# Substitutions in a minibinder against a Lysobacter DUF2501 protein

The target is a DUF2501 domain-containing protein from Lysobacter.

Target sequence: MKVHLPGLLALAVLAGSGCASSVPAAALVLPVLDSSVAGNIAGTLEYCVKNNYLSADAVSGVKDRLLEKVPGQGGFDKGEGGLLTGSDGKTFDLKGATSDVRRKACQQVLGAAGSLI

Starting minibinder sequence: SEKREDDAKEVLDLAEFLIFIMREPEAIAARFEQEAEEFEDEEIREAMRRAAEILKRTGSTEEFLNALREALEALLQ

Here is the predicted structure of the unmutated complex.
Amino acid sequence: MKVHLPGLLALAVLAGSGCASSVPAAALVLPVLDSSVAGNIAGTLEYCVKNNYLSADAVSGVKDRLLEKVPGQGGFDKGEGGLLTGSDGKTFDLKGATSDVRRKACQQVLGAAGSLI
Amino acid sequence: SEKREDDAKEVLDLAEFLIFIMREPEAIAARFEQEAEEFEDEEIREAMRRAAEILKRTGSTEEFLNALREALEALLQ
């Protein structure tokens, strides 16, 4: 159980980057999840829903739009199996991760998907 | 203890994930230091901060992971 209250730490919330979440979350930190891996992102979102890290409602519209945008893209099956793939070809296996890291990864993937549509 | 072992596993997975999703050593270190605050075990937090400092100083994710593993293994004995 953690204390989240000291507003001072809100400035350090890089990914959600509080009100500055768009701070260039851009703050230049997540180039590996771009449109070149959109199919894998969509598959990973399915993995996250099946494993209860994201709600189907949160994912459904984003996934469908993403697949419309990059039809025929490979990598969906690998994403459904939990193998997240970056645009540089590196991978991260969600199945082997701890549940907290898996949840963080799912949230990052959802954010990336939202920024691509 | 089981909790410390679980925390150590989570810390290592977190380090690997941040290396995967972020490319800049300073960004990785800053985020890792921020995540350290989420752990209740002060010795775990200190191990994380020390490894992050090594990453900032050397720019080497290999040295970062090696230092982190060594510190966590020491805590589990």
């Amino acid at each position: 159980m953690k204390v989240h209250l000291p507003g001072l730490l809100a400035l350090a919330v890089l990914a959600g980057s509080g009100c500055a979440s768009s701070v260039p979350a851009a703050a230049l930190v997540l180039p590996v999840l771009d449109s070149s891996v959109a199919g894998n992102i969509a598959g990973t979102l399915e993995y996250c829903v099946k494993n209860n890290y994201l709600s189907a409602d949160a994912v459904s519209g984003v996934k469908d739009r993403l697949l419309e945008k990059v039809p025929g893209q490979g990598g969906f099956d690998k994403g459904e199996g939990g193998l997240l793939t970056g645009s540089d070809g590196k991978t991260f296996d969600l199945k082997g991760a701890t549940s907290d890291v898996r949840r963080k990864a799912c949230q990052q993937v959802l954010g990336a998907a939202g920024s691509l549509i | 203890s089981e909790k410390r072992e679980d925390d150590a596993k989570e810390v290592l997975d977190l380090a690997e994930f941040l290396i995967f999703i972020m490319r800049e050593p300073e960004a990785i270190a800053a985020r890792f230091e921020q995540e350290a605050e989420e752990f209740e075990d002060e010795e775990i937090r200190e191990a994380m901060r020390r490894a992050a400092e090594i990453l900032k100083r050397t720019g080497s994710t290999e040295e970062f992971l090696n230092a982190l593993r060594e510190a966590l293994e020491a805590l589990l004995q």

All structures and outcomes here are computed predictions, and none has been tested experimentally.

## D6Y

With D6Y, the predicted association with the target seems to improve over the starting design. Asp6, in the binder's first helix, has no steady partner, whereas Tyr6 rests against target Thr98, probably helped by its longer reach. Binder Lys9 also gains a hydrogen bond to the backbone of target Gly96, while binder Asp13 stops packing against Thr98. This variant becomes the current lead.

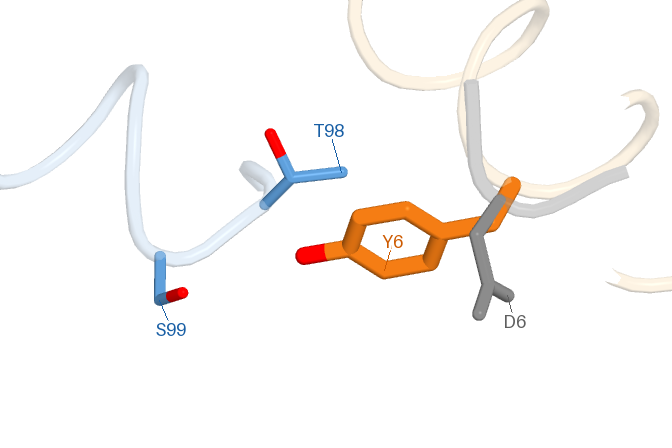
D6Y beside target Thr98 and Ser99, with the old side chain gray, the new one orange and target residues blue. In every panel, a dashed line is a polar contact in that particular model; a bond that most other predictions lack is treated as absent in the text.

## D13N/R31Y

The short version for D13N/R31Y: binding is predicted to be worse. In helix 1, neutral Asn13 keeps the aspartate's contacts with target Ala97, Val101 and the Thr98 backbone, and adds packing against Thr98. In helix 2, Tyr31 only grazes the target, as arginine does. The cost may lie nearby, since binder Tyr6 loses target Thr98 and binder Lys9 loses its bond to target Gly96. Neither substitution can be blamed alone, and neither is kept.

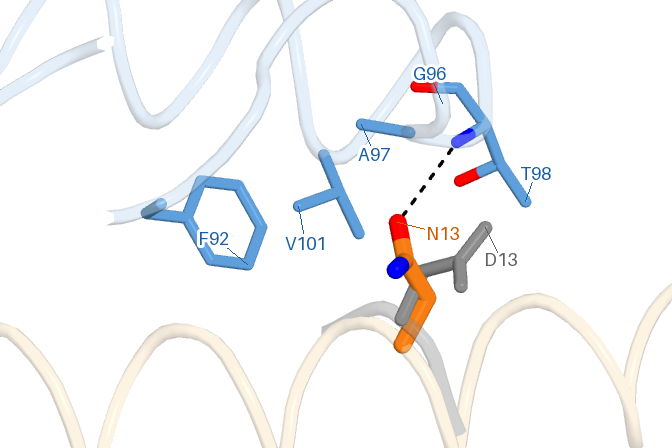
D13N with target Phe92, Gly96, Ala97, Thr98 and Val101.

## F17L/E35P

Calculations indicate that F17L/E35P disfavors complex formation. In helix 1, Leu17 retains the phenylalanine's contacts with target Phe92 and Ala105 but trades Gln108 for Val101 and Lys104. Binder Ile21 swaps target Leu33 for Gln108. In helix 2, Pro35 gives up the glutamate's salt bridge to target Lys104 and, lacking a backbone amide hydrogen, may strain the helix. Either substitution could be responsible, and the current lead stands.

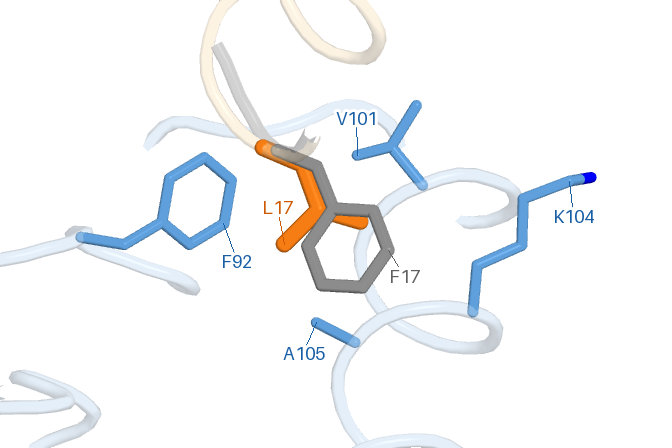
F17L with target Phe92, Val101, Lys104 and Ala105, the old binder laid onto the new pose.

## R23N/E35W

The R23N/E35W pair leaves predicted affinity about the same. Arg23, in a binder loop, touches target Val32 and pairs with Asp88, whereas Asn23 lies against target Pro31. Trp35 replaces the salt bridge to target Lys104 with packing, and binder Leu14 gains contact with target Val101 and Lys104. The added packing may offset the lost charge pairs. The pair is not carried forward.

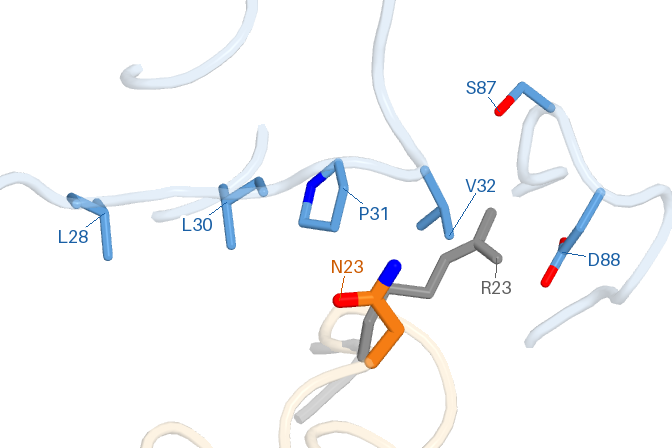
R23N near target Pro31, Val32 and Asp88.

## F20Q

Once F20Q is introduced, binding is expected to fall sharply relative to the current lead. Phe20, in helix 1, lies across the target's strands, touching Leu84, Thr85, Gly86, Lys90, Thr91 and Phe92. With glutamine there, the binder cannot be placed reliably. A flexible polar amide is probably a poor replacement for a broad ring covering this surface, and Phe20 stays.

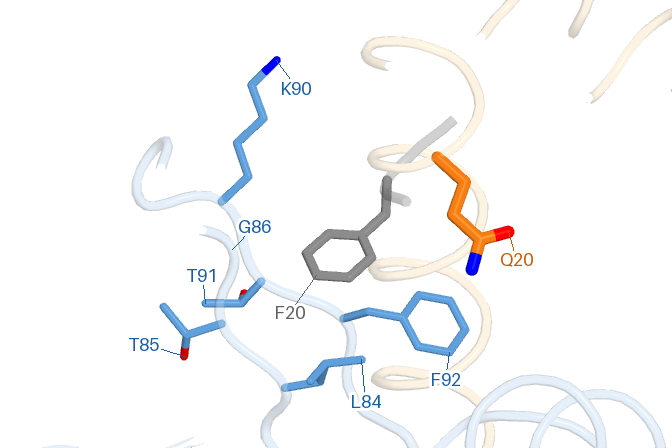
F20Q laid onto the earlier design's pose, with target Leu84, Thr85, Gly86, Lys90, Thr91 and Phe92.

## K9R

K9R probably impairs binding, according to the prediction. Arg9 keeps the positive charge in helix 1 and still touches target Thr98, but lacks the lysine's hydrogen bond to the target's Gly96 backbone. The wide, flat guanidinium group may fit that spot less well than a compact amine. Lys9 is retained.

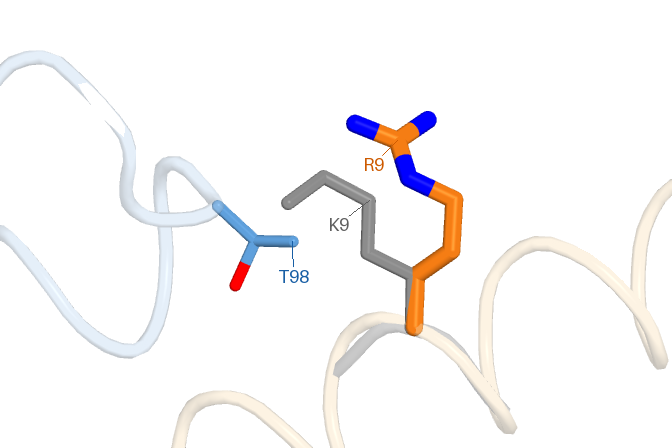
K9R beside target Thr98, the old binder laid onto the new pose.

## K9S/I21K

With K9S/I21K, the modelled association seems to deteriorate severely. In the current lead, Lys9 meets target Gly96 and Thr98, while Ile21, late in helix 1, touches target Leu33. The variant has no trustworthy bound arrangement. Serine may be too short to reach Gly96, and Lys21 would bring a charge to a nonpolar patch, but the two effects cannot be separated. Both substitutions are dropped.

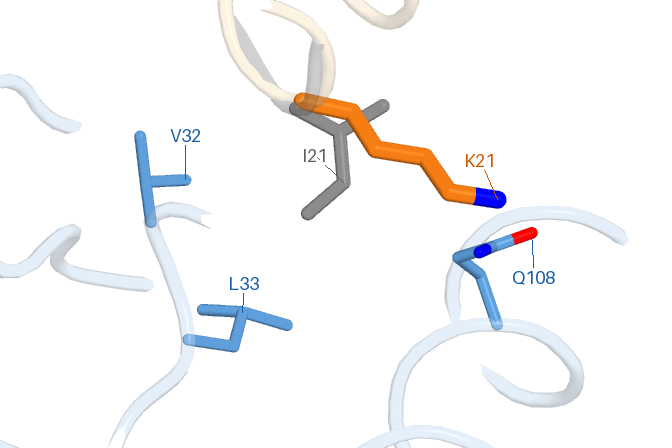
I21K laid onto the earlier design's pose, with target Val32, Leu33 and Gln108.

## E35K

In short, E35K is predicted to bind much worse. The salt bridge from binder Glu35 to target Lys104 gives way to two positive charges close together, and the binder shifts on the target. Since the variant with Trp35 tolerates losing the bridge, the new repulsion is the likelier cause. The current lead keeps Glu35.

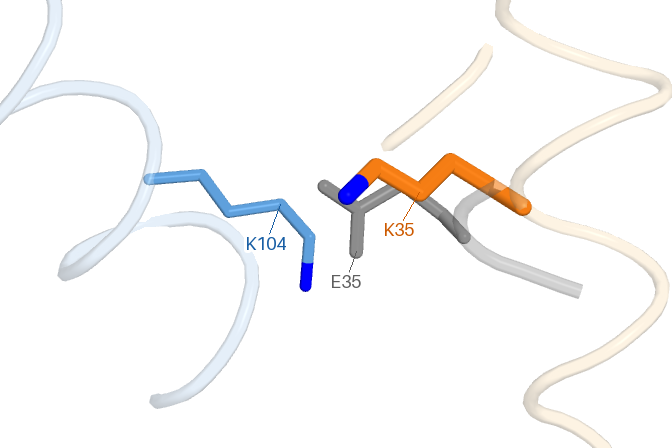
E35K beside target Lys104.

## E10T/R31V

The calculations suggest that E10T/R31V favors complex formation. Glu10, in helix 1, touches target Thr98 and Asp100, placing two negative charges close together. The small, neutral Thr10 removes that pairing and hydrogen bonds to Thr98 while still packing against it. Val31 loses the arginine's glancing contact with target Gln108.

The binder also repositions, and its Tyr6 gains hydrogen bonds to target Ser99 and to both the side chain and backbone of Asp100. Relief of repulsion is a plausible explanation, although neither substitution is tested alone. Both join D6Y in the current lead.

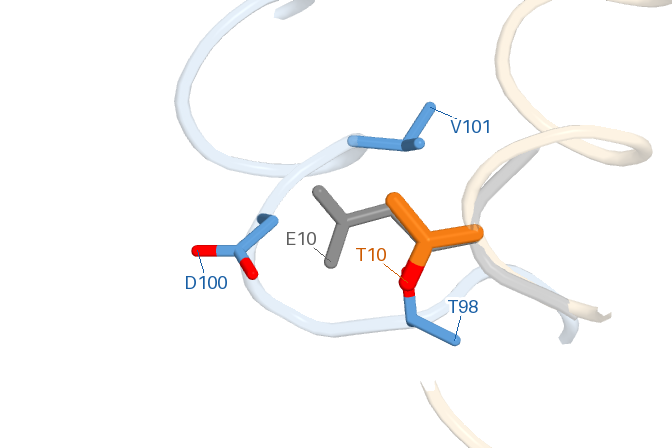
E10T with target Thr98, Asp100 and Val101, the old binder laid onto the new pose.

## F17S

The F17S substitution severely compromises predicted affinity. Binder Phe17 sits against target Phe92, Ala105 and Gln108, where a strand meets a helix, and no convincing complex emerges with serine in its place. The small polar side chain presumably leaves this largely nonpolar site unfilled. Phe17 stays.

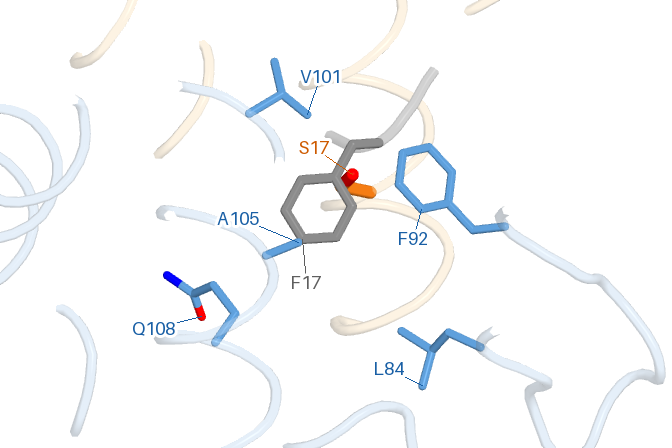
F17S with target Leu84, Phe92, Val101, Ala105 and Gln108.

## F17Y/R45K

For F17Y/R45K, binding is expected to stay about level with the current lead. Tyr17 preserves the ring's contacts, adds target Val101 and hydrogen bonds to target Gln108. The pose shifts, and binder Leu14 meets target Lys104. Position 45, in helix 3, has no lasting target contact before or after. The site appears to accept either ring, though the added contacts bring no evident gain. Neither substitution is adopted.

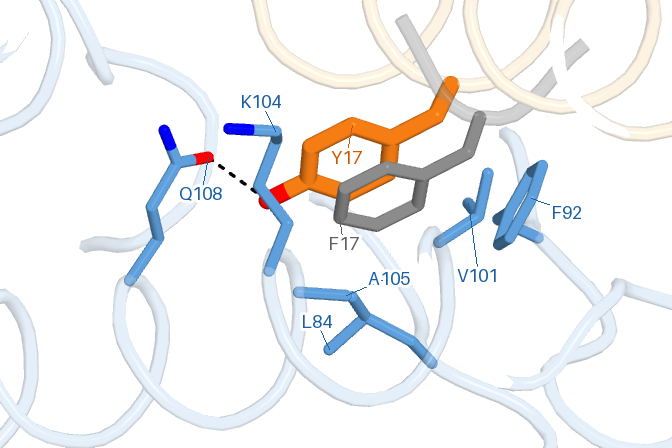
F17Y with target Phe92, Val101, Ala105 and Gln108.

## E35R

E35R probably makes little difference to modelled binding. Arg35 loses the salt bridge and has no stable contact, but binder Glu38 takes over pairing with target Lys104. Binder Arg23 also leaves target Pro31 and pairs with Asp88. Unlike Lys35 in the earlier lead, Arg35 does not settle beside Lys104, which, along with the replacement bridge, may explain why this charge reversal is tolerated. The current lead is unchanged.

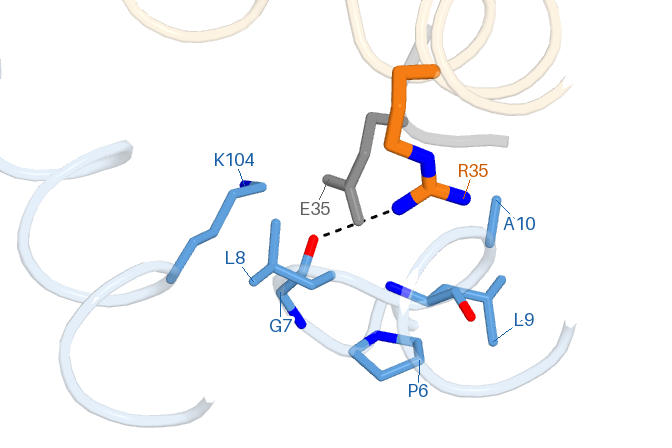
E35R with target Lys104 and the target stretch from Pro6 to Ala10.

## I21M

With I21M, the computed association seems to hold. Binder Ile21 touches target Leu30, Val32 and Leu33, of which Met21 keeps only Leu33. Elsewhere, binder Phe20 picks up Leu33, binder Val31 meets target Leu8, and binder Arg23 exchanges target Pro31 for a salt bridge to Asp88. Methionine keeps the position nonpolar, and these adjustments may cover its lost packing. It is not carried forward.

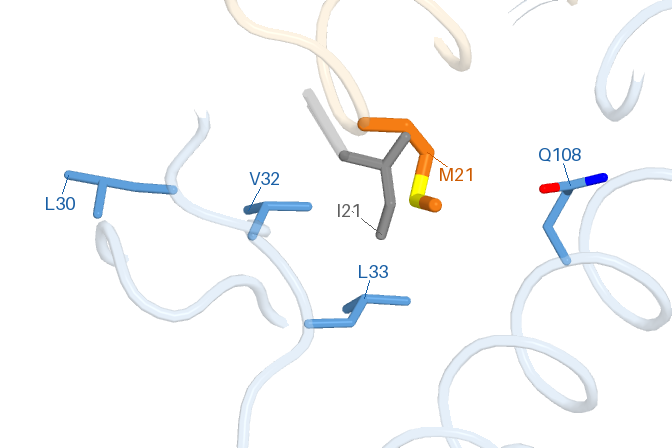
I21M with target Leu30, Val32, Leu33 and Gln108.

## D13I/F17R

The short version for D13I/F17R: far weaker binding is expected. The binder finds no dependable placement, so only the old contacts offer clues. Ile13 cannot make the aspartate's side-chain hydrogen bond to the target's Thr98 backbone, and Arg17 would push a charge against target Phe92 and Ala105. Either or both could explain the loss, and both are discarded.

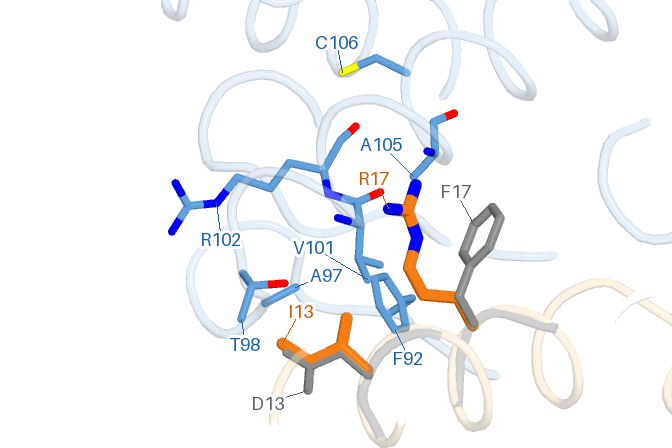
D13I/F17R laid onto the earlier design's pose, with target Phe92, Ala97, Thr98, Val101 and Ala105.

## Y6Q/E37M

Calculations indicate that Y6Q/E37M makes complex formation less favorable. Gln6 keeps neither the tyrosine's packing against target Thr98 and Asp100 nor its hydrogen bonds to Ser99 and Asp100. Position 37, in helix 2, has no steady target partner as either residue. The contacts point toward position 6, though an effect of Met37 cannot be excluded. The current lead stands.

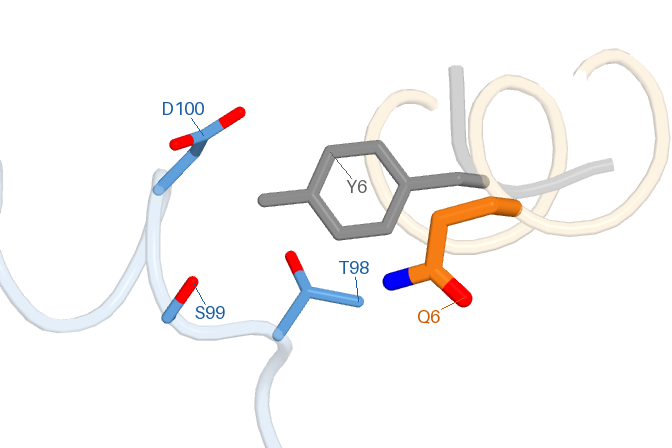
Y6Q with target Thr98, Ser99 and Asp100.

## Y6D

The Y6D reversion compromises predicted affinity. Asp6 merely brushes target Thr98 and makes none of the tyrosine's hydrogen bonds, and a new contact between binder Met22 and target Ala27 does not make up the difference. As a single substitution, it supports a role for Tyr6 itself, probably through ring packing and a far-reaching hydroxyl. Tyr6 stays.

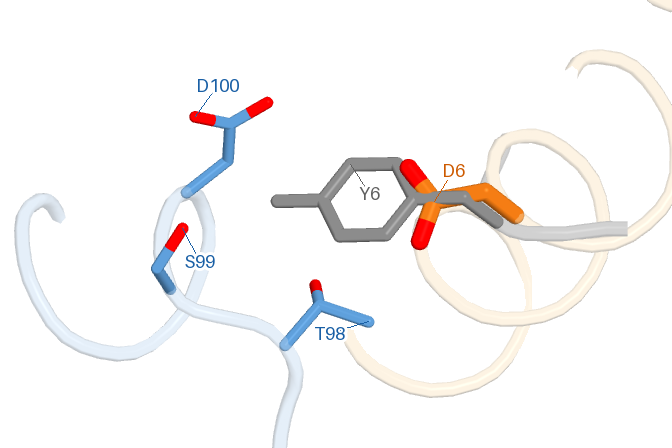
Y6D with target Thr98, Ser99 and Asp100.

## F20D/R23I

Once F20D/R23I is introduced, binding is expected to drop far below that of the current lead. No credible pose remains to replace the one in which binder Phe20 covers the target's strands and binder Arg23 touches target Pro31 and Val32. Losing the ring to a short, charged side chain is the likelier cause, given F20Q, but Ile23 may contribute. Neither is kept.

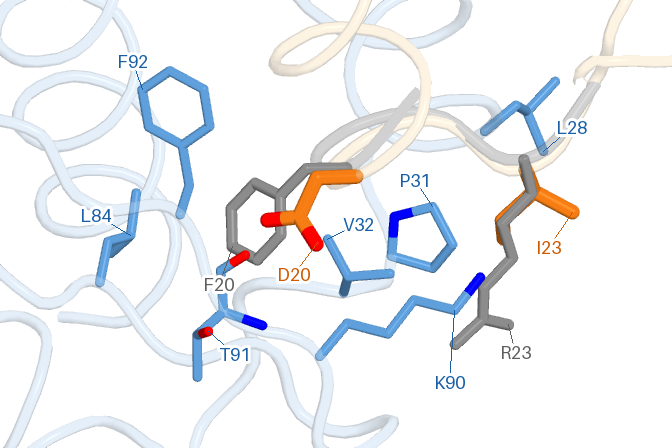
F20D/R23I laid onto the earlier design's pose, with target Pro31, Val32, Leu84, Lys90, Thr91 and Phe92.

## D6Y/E10T/R31V and what the predictions favor

The best design overall carries D6Y/E10T/R31V. It is predicted to bind far better than the starting design, with a confidently modelled interface.

Final sequence: SEKREYDAKTVLDLAEFLIFIMREPEAIAAVFEQEAEEFEDEEIREAMRRAAEILKRTGSTEEFLNALREALEALLQ

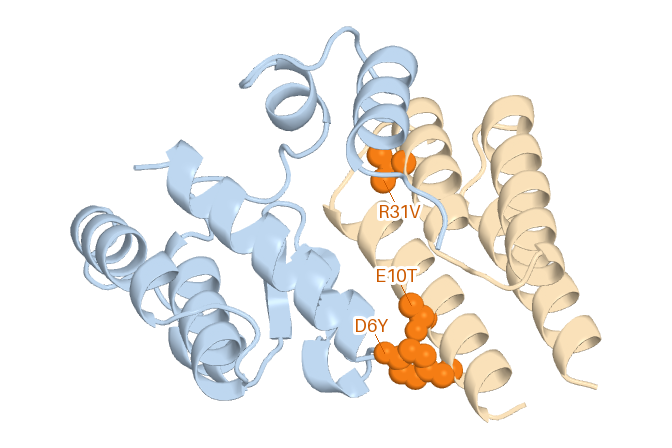
The whole final complex, with the target pale blue, the binder pale orange and the D6Y/E10T/R31V side chains as orange spheres.

The predictions favor a binder whose first helix offers a nonpolar surface at one end and hydrogen bonds at the other. At the nonpolar end, they favor Phe20 over the target's strands, phenylalanine or tyrosine at position 17 against target Phe92 and Ala105, and isoleucine or methionine at position 21 beside target Leu33.

At the polar end, they favor Tyr6 against target Thr98 to Asp100, and lysine over arginine at position 9 to reach the target's Gly96 backbone. Binder Asp13 and a small, neutral Thr10 both hydrogen bond to target Thr98, although the support for them, as for binder Val31, comes only from paired substitutions. Binder positions 23 and 35 appear more forgiving, provided target Lys104 keeps an acidic partner or a surface to pack against.

The predictions argue against replacing the large hydrophobic side chains at binder positions 17, 20 and 21 with charged or nonaromatic polar ones. They also caution against placing a positive charge right beside target Lys104 and, less certainly, against an acid beside target Asp100 or a proline in the binder's second helix.